# Designing a minibinder for a lasso peptide biosynthesis B2 protein

The target is a lasso peptide biosynthesis B2 protein from a Rhodanobacteraceae bacterium, possibly one domain of it. The site combines helices, strands and loops, with hydrophobic side chains lying near polar and charged ones. Every structure and binding outcome described here is a computational prediction, not a measurement.

Target sequence: MSKFKAKWQAWRALPVSERRQLLRLLMLLPMMHASLALAGYARTRRWCERLSDRPTWQRASAQDIDAARRLTELAAIAGRHGITQASCLRQALVVSTLLRRRGLDAKLQIGVQDDGETFGAHAWVAVDGVATDVPGIEIHHHPLSR

Starting binder, 68 residues: MKKKMSREDLIEFLEELIFLIKPAIDGGNVDIKSIERVLEFIKKISPGDKEIQKLVKIVEKLLKQIQQ

The binder's first helix runs across target Tyr41, Arg45, Arg90 and Ile110, while its second faces target Val112, Phe119 and His142. Each trial swaps binder residues in the current lead, initially the starting design, and is compared with that lead.

## Trial 1: Leu20Gln + Ser34Leu

This pair is much more likely to bind, by the model. In the first helix, Leu20 rests on target Ile110, Leu144 and Ser145; Gln20 keeps the serine contact and hydrogen-bonds to the backbone of target Leu108. In the second helix, Leu34 gives up serine's hydrogen bond to target His142 but packs against that ring, Val112 and Leu144.

Each new side chain plausibly suits its surroundings, an amide beside an available backbone group and a leucine beside hydrophobic surface, though their contributions cannot be separated. Both swaps enter the current lead.

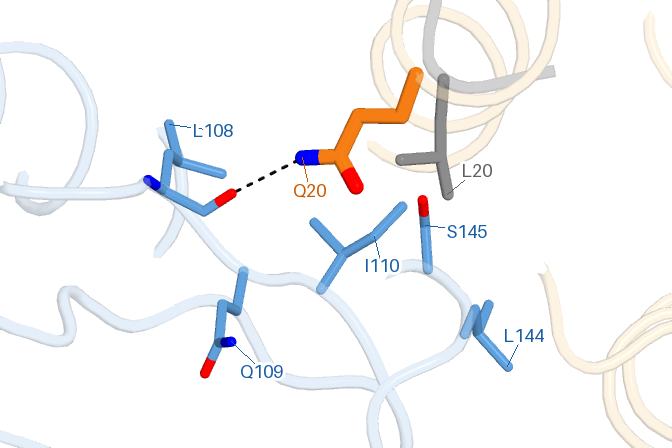
Leu20Gln, with the old side chain in gray, the new one in orange, and target Leu108, Ile110, Leu144 and Ser145 in blue. These views use one predicted model apiece and draw its polar contacts as dashes; the discussion ignores those that don't recur across predictions.

## Trial 2: Glu12Pro + Gln20Leu

The variant underperforms badly in silico. Binder Glu12, in the first helix, hydrogen-bonds to target Ser87 and forms a salt bridge with Arg90, whereas proline only touches Leu89. Leu20 reaches target Ile110 but cannot make glutamine's backbone bond, and binder Glu8 also loses its bond to target His33. Both the missing polar contacts and proline's tendency to distort helices are likely costs.

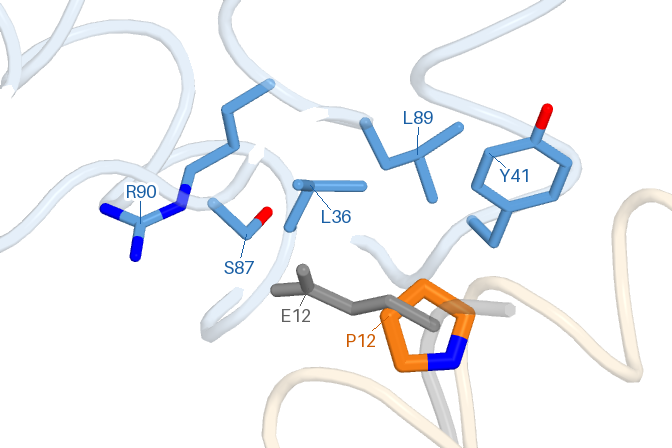
Glu12Pro near target Ser87, Leu89 and Arg90.

## Trial 3: Glu12Met + Phe13Tyr + Leu17Lys + Phe41Tyr

These swaps are predicted to be very harmful. The model cannot place the variant reliably, so only the old contacts offer clues. Methionine removes the charge facing target Arg90. Binder Phe13 and Leu17 normally cover target Ile110 and Leu144, and binder Phe41 meets target Phe119. Adding hydroxyls and a charge to these oily contacts may be costly.

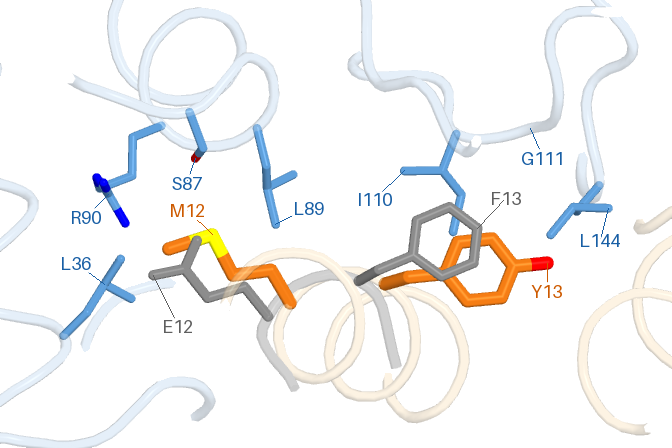
Glu12Met + Phe13Tyr, with the variant laid onto the earlier design's pose, near target Ser87, Arg90, Ile110 and Leu144.

## Trial 4: Glu12Asn + Phe13Tyr + Phe19Leu + Ile35Pro

A far weaker binder is expected. Asn12 touches target Tyr41 instead of bonding to Ser87 and Arg90. Tyr13 gains a hydrogen bond to the backbone of target Ala123 but leaves Leu144. Leu19 still meets target Arg45, and Pro35 still meets Leu144. The lost salt bridge and a proline within the second helix may outweigh the new bond.

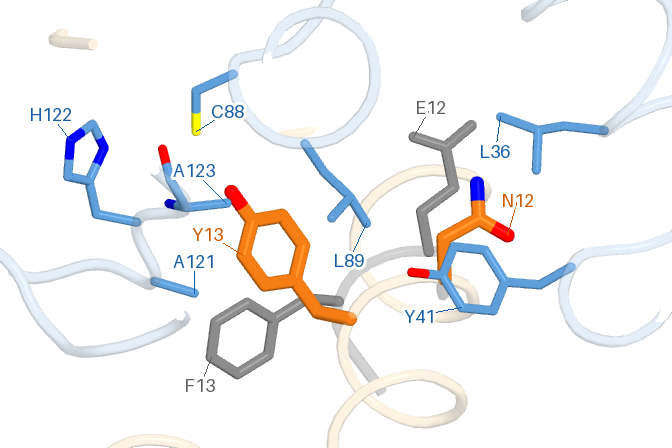
Phe13Tyr + Glu12Asn beside target Tyr41, Leu89, Ala121 and Ala123.

## Trial 5: Phe13Tyr + Ile35Phe

By the model, this pair is less likely to bind. Tyr13 keeps target Ile110 and Ala121 and bonds to the Gly111 backbone, but again leaves Leu144. Phe35 packs on target Leu144, as isoleucine does. The contacts do not clearly explain the decline, though a hydroxyl pays for leaving water and its new bond may not recover that cost.

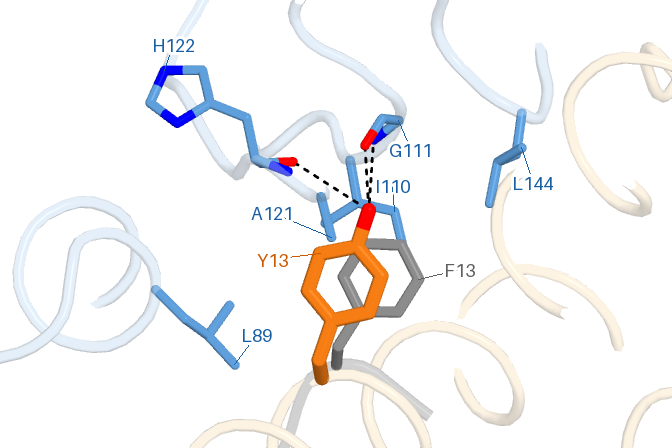
Phe13Tyr among target Ile110, Gly111, Ala121 and Leu144.

## Trial 6: Met5Gln + Glu12Ser + Glu15Asn + Phe19Lys

The combination is predicted to be harmful. In the binder's opening loop, Gln5 loses methionine's contact with target Ala121. Ser12 sits against target Tyr41 and Leu89, away from Ser87 and Arg90, while Asn15 stays on Tyr41. Lys19 adds a salt bridge to target Glu49, and binder Asp9 takes over the bonds to target Ser87 and Arg90. These substitutes apparently fall short of what is lost.

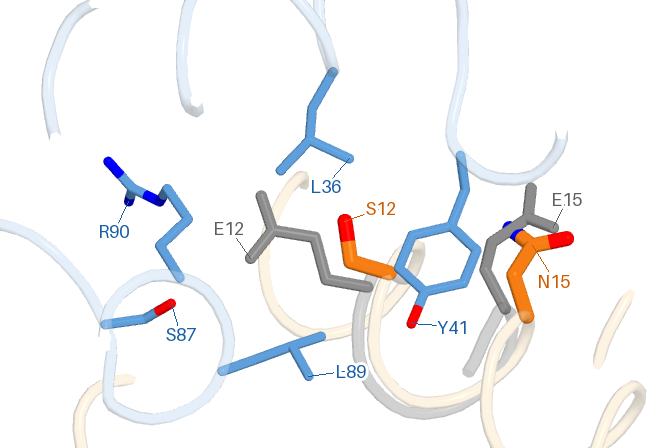
Glu12Ser + Glu15Asn near target Tyr41, Ser87, Leu89 and Arg90.

## Trial 7: Met5Ile + Asn29Gln + Leu34Glu + Ile35Tyr

In silico, this design falls far below the current lead. Ile5 only grazes target Ala121, and Gln29, in the loop between the helices, loses a backbone hydrogen bond to target Arg146. Glu34 leaves target His142 and puts a charge against Val112 and Leu144, probably a poor match. Tyr35 adds a hydrogen bond to target Ser145, which does not rescue the set.

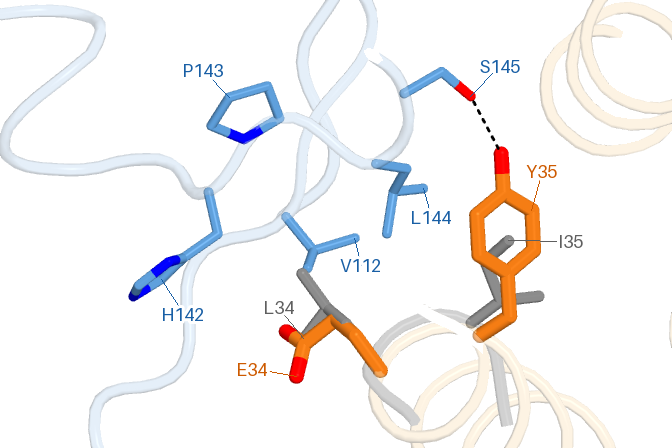
Leu34Glu + Ile35Tyr against target Val112, His142, Leu144 and Ser145.

## Trial 8: Glu15Ala + Glu16Ile + Leu17Ala + Leu34Val

Binding becomes much less likely, by the model, and no dependable placement emerges. In the current lead, binder Glu16 hydrogen-bonds to target Tyr41, pairs with Arg45 and packs on Leu89, Leu108 and Ile110. Isoleucine can supply neither polar bond. The other swaps shorten side chains that cover target Tyr41, Ile110 and Leu144, so lost packing may add to the damage.

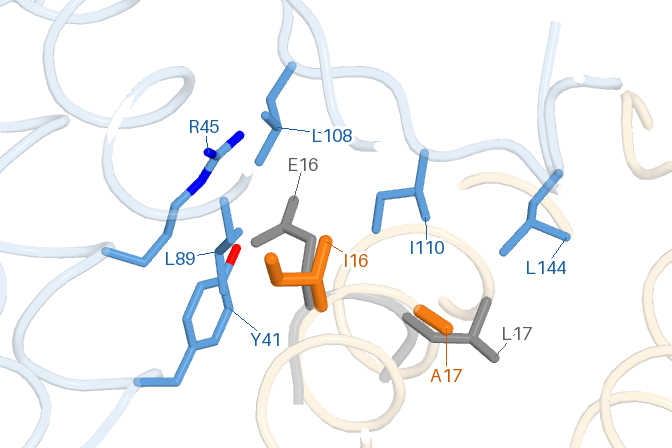
Glu16Ile + Leu17Ala with target Tyr41, Arg45, Ile110 and Leu144.

## Trial 9: Leu17Val + Val30Thr

This variant is expected to be a weaker binder. Val17 still touches target Ile110 but no longer reaches Leu144. In the connecting loop, Thr30 only brushes target Ser145, where valine packs against it. Even conservative swaps seem able to loosen the fit, and either could be responsible.

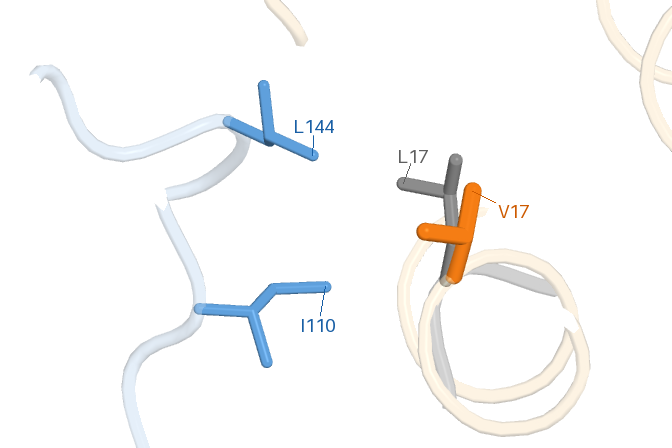
Leu17Val beside target Ile110 and Leu144.

## Trial 10: Asp9Glu + Leu17Arg

The predicted harm is severe, and the binder's position becomes uncertain. Binder Asp9 hardly touches target Ser87, and glutamate preserves its charge. Arginine is the likelier culprit, since it brings a long, charged side chain to the spot where leucine covers target Ile110 and Leu144.

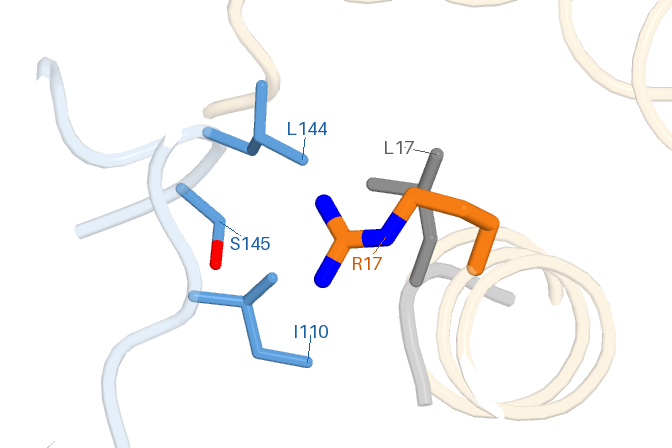
Leu17Arg near target Ile110, Leu144 and Ser145.

## Trial 11: Glu8Asp + Phe13Ala + Glu16Tyr + Ile35Phe

These swaps underperform by a wide margin in silico. With no trustworthy structure, any explanation rests on the old contacts. Ala13 removes the ring covering target Ile110, Ala121 and Leu144, and Tyr16 cannot form a salt bridge with target Arg45. Asp8 shortens the acid reaching target His33 and Arg90, while Phe35 adds bulk beside target Leu144.

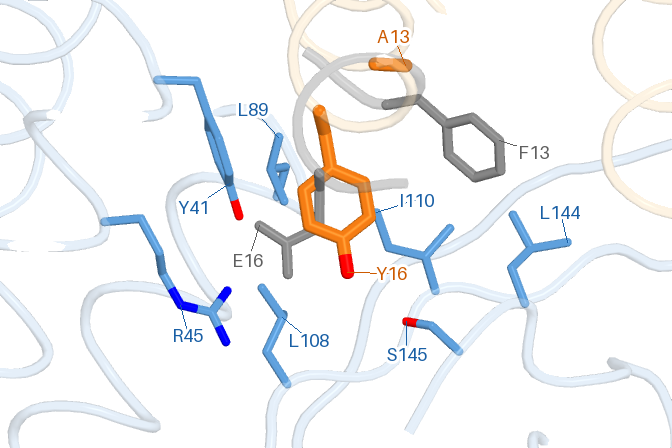
Glu16Tyr + Phe13Ala with target Tyr41, Arg45, Ile110 and Leu144.

## Trial 12: Asp9Glu + Glu15Gln + Gln20Leu + Lys22Arg

The model rates this design as far less likely to bind. Glu9 packs on target Ser87, Gln15 stays on target Tyr41, and position 22 has no lasting target contact either way. Leu20 regains its original packing but forfeits the bond to the backbone of target Leu108, and binder Glu16 stops packing on target Arg45. Together with trial 2, this suggests that glutamine suits position 20 better than leucine.

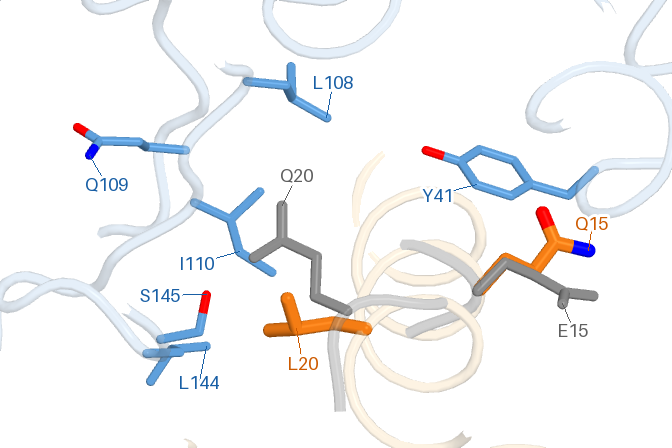
Gln20Leu + Glu15Gln near target Tyr41, Leu108, Ile110 and Ser145.

## Trial 13: Glu8Asn + Asp31Asn

This pair is predicted to be harmless, though it brings no gain, so the current lead stays. Asn8 loses the bonds to target His33 and Arg90, and binder Glu12 loses its bond to target Ser87, suggesting that these particular links are dispensable. Loop residue 31 bonds to target Leu144 backbone to backbone, which asparagine does just as aspartate does.

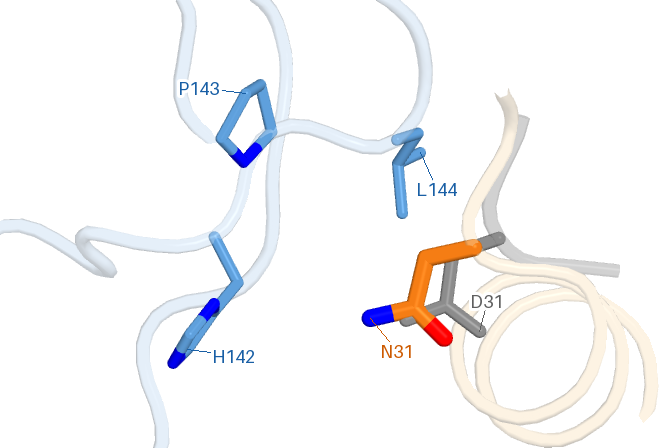
Asp31Asn alongside target His142, Pro143 and Leu144.

## Trial 14: Glu16Leu + Asp31Arg + Leu34Phe + Ile35Thr

The expected result is a much weaker binder, with no settled position on the target. Leu16 removes the acid that engages target Tyr41 and Arg45, the common thread with trials 8 and 11. Yet the other swaps reverse a charge, add bulk and add polarity, all around target Leu144, so position 16 cannot take the whole blame with certainty.

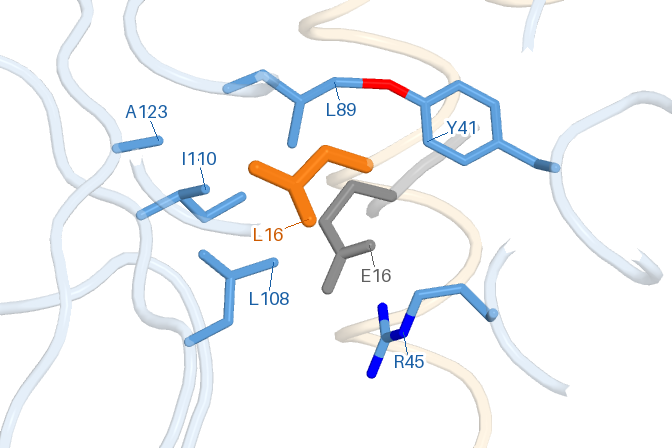
Glu16Leu among target Tyr41, Arg45, Leu89, Leu108 and Ile110.

## Trial 15: Glu8Arg + Gln20His

The variant underperforms the current lead in silico. Arg8 turns a salt bridge with target Arg90 into a close meeting of positive charges. His20 preserves the bond to the backbone of target Leu108 and packs on Leu108 and Ile110 instead of Ser145. Since neutral asparagine is tolerated at position 8, repulsion is a plausible cause, though histidine may contribute.

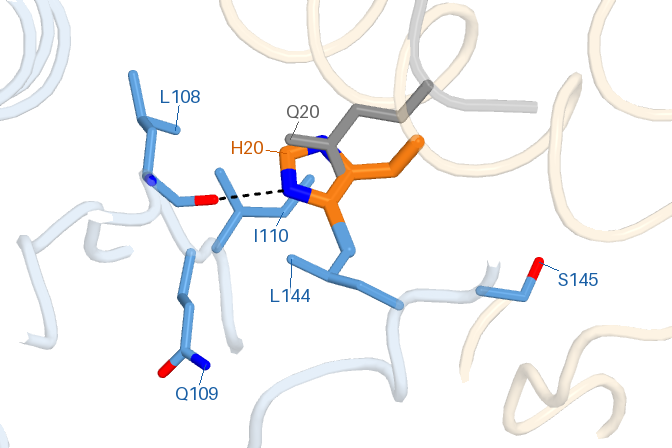
Gln20His beside target Leu108, Ile110 and Ser145.

## Trial 16: Phe19Lys + Gln20Tyr + Leu34Asn + Phe41Leu

Together these swaps are predicted to be highly harmful. The binder docks differently: Lys19 moves from target Arg45 to Leu36, and Tyr20 leaves target Leu108 for the area around Met32, Leu89 and Leu93. Asn34 bonds to the backbone of target Ile110, while Leu41 shifts from target Phe119 to Val112 and Leu144. These contacts belong to another arrangement and say little about each swap's fit in the original one.

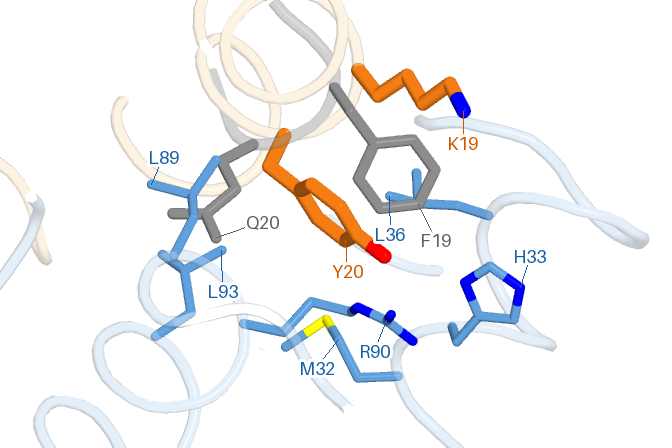
Gln20Tyr + Phe19Lys, with the old binder laid onto the new pose, near target Met32, Leu36, Leu89 and Leu93.

## Trial 17: Met1Gln + Lys3Ile + Glu15Gln + Phe41Val

This design is expected to be a stronger binder. The binder's opening residues, previously almost detached, settle against the target: Gln1 packs on target Thr118 and Ile3 on Phe119. Binder Lys2 and Lys4 also form backbone hydrogen bonds with target Phe119, much as neighboring strands do. Gln15 keeps its contact with target Tyr41, and the smaller Val41 still meets target Phe119.

Isoleucine favors extended backbones and suits an aromatic neighbor, so it may encourage this pairing, although no trial isolates it. All four swaps join the current lead.

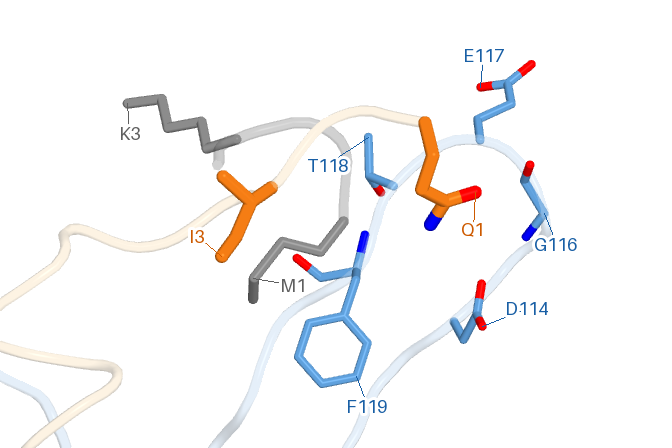
Met1Gln + Lys3Ile, with the old binder laid onto the new pose, near target Glu117, Thr118 and Phe119.

## Trial 18: Glu8Trp + Gln20Tyr + Val30Phe + Ile45Phe

By the model, these aromatic swaps make binding far less likely. Trp8 loses the bonds to target His33 and Arg90, Phe30 merely skims target Ser145, and Phe45, in the second helix, finds no stable partner. Tyr20 keeps glutamine's hydrogen bonds to target Leu108 and Ser145, but binder Glu16 no longer packs on target Arg45. The added bulk may disturb the fit, though the contacts explain the drop only partly.

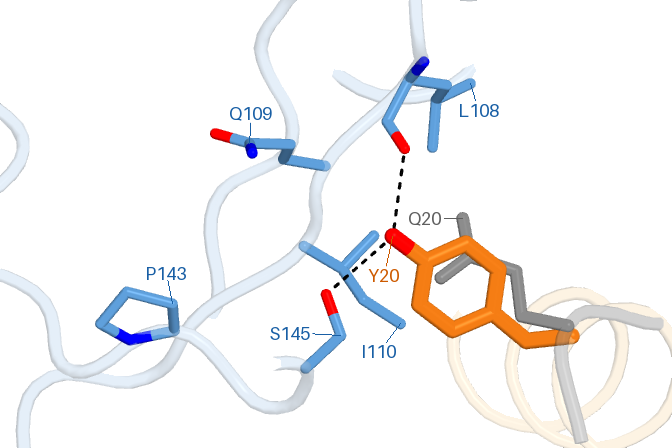
Gln20Tyr near target Leu108, Ile110 and Ser145.

## The final design

The best design comes from trial 17 and carries Met1Gln + Lys3Ile + Glu15Gln + Leu20Gln + Ser34Leu + Phe41Val. It far outperforms the starting binder in silico, and the model is confident in its interface.

Final sequence: QKIKMSREDLIEFLQELIFQIKPAIDGGNVDIKLIERVLEVIKKISPGDKEIQKLVKIVEKLLKQIQQ

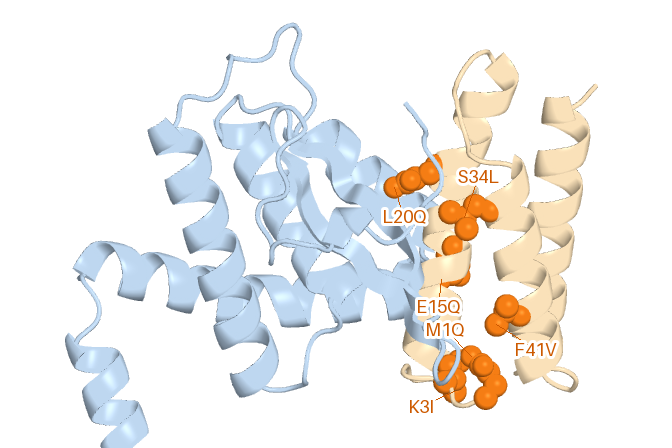
The whole final complex, with the target in pale blue, the binder in pale orange and side chains that differ from the start as orange spheres.

## What this target wants from a binder

Every trial combines swaps, so preferences at single positions are inferences. In the first helix, the predictions favor glutamates at binder positions 12 and 16, facing target Arg90 and Arg45. They also favor phenylalanine at 13 and leucine at 17 over target Ile110, and glutamine at 20, bonded to the backbone of target Leu108.

Beyond that helix, the favored design has leucine at 34 against target His142 and valine at 30 against target Ser145. Hydrophobic side chains at binder positions 3, 38, 41 and 42 gather around target Phe119, the opening loop pairs with that residue's backbone, and binder Met5 covers target Ala121.

The predictions argue against removing the acids at 12 or 16, shrinking or charging position 17, placing proline in the helices, or putting a positive charge at 8, although a neutral amide there appears acceptable. Extra hydrogen bonds from tyrosine at 13 or 35 come with no overall predicted gain, so a new contact is best judged alongside whatever it displaces.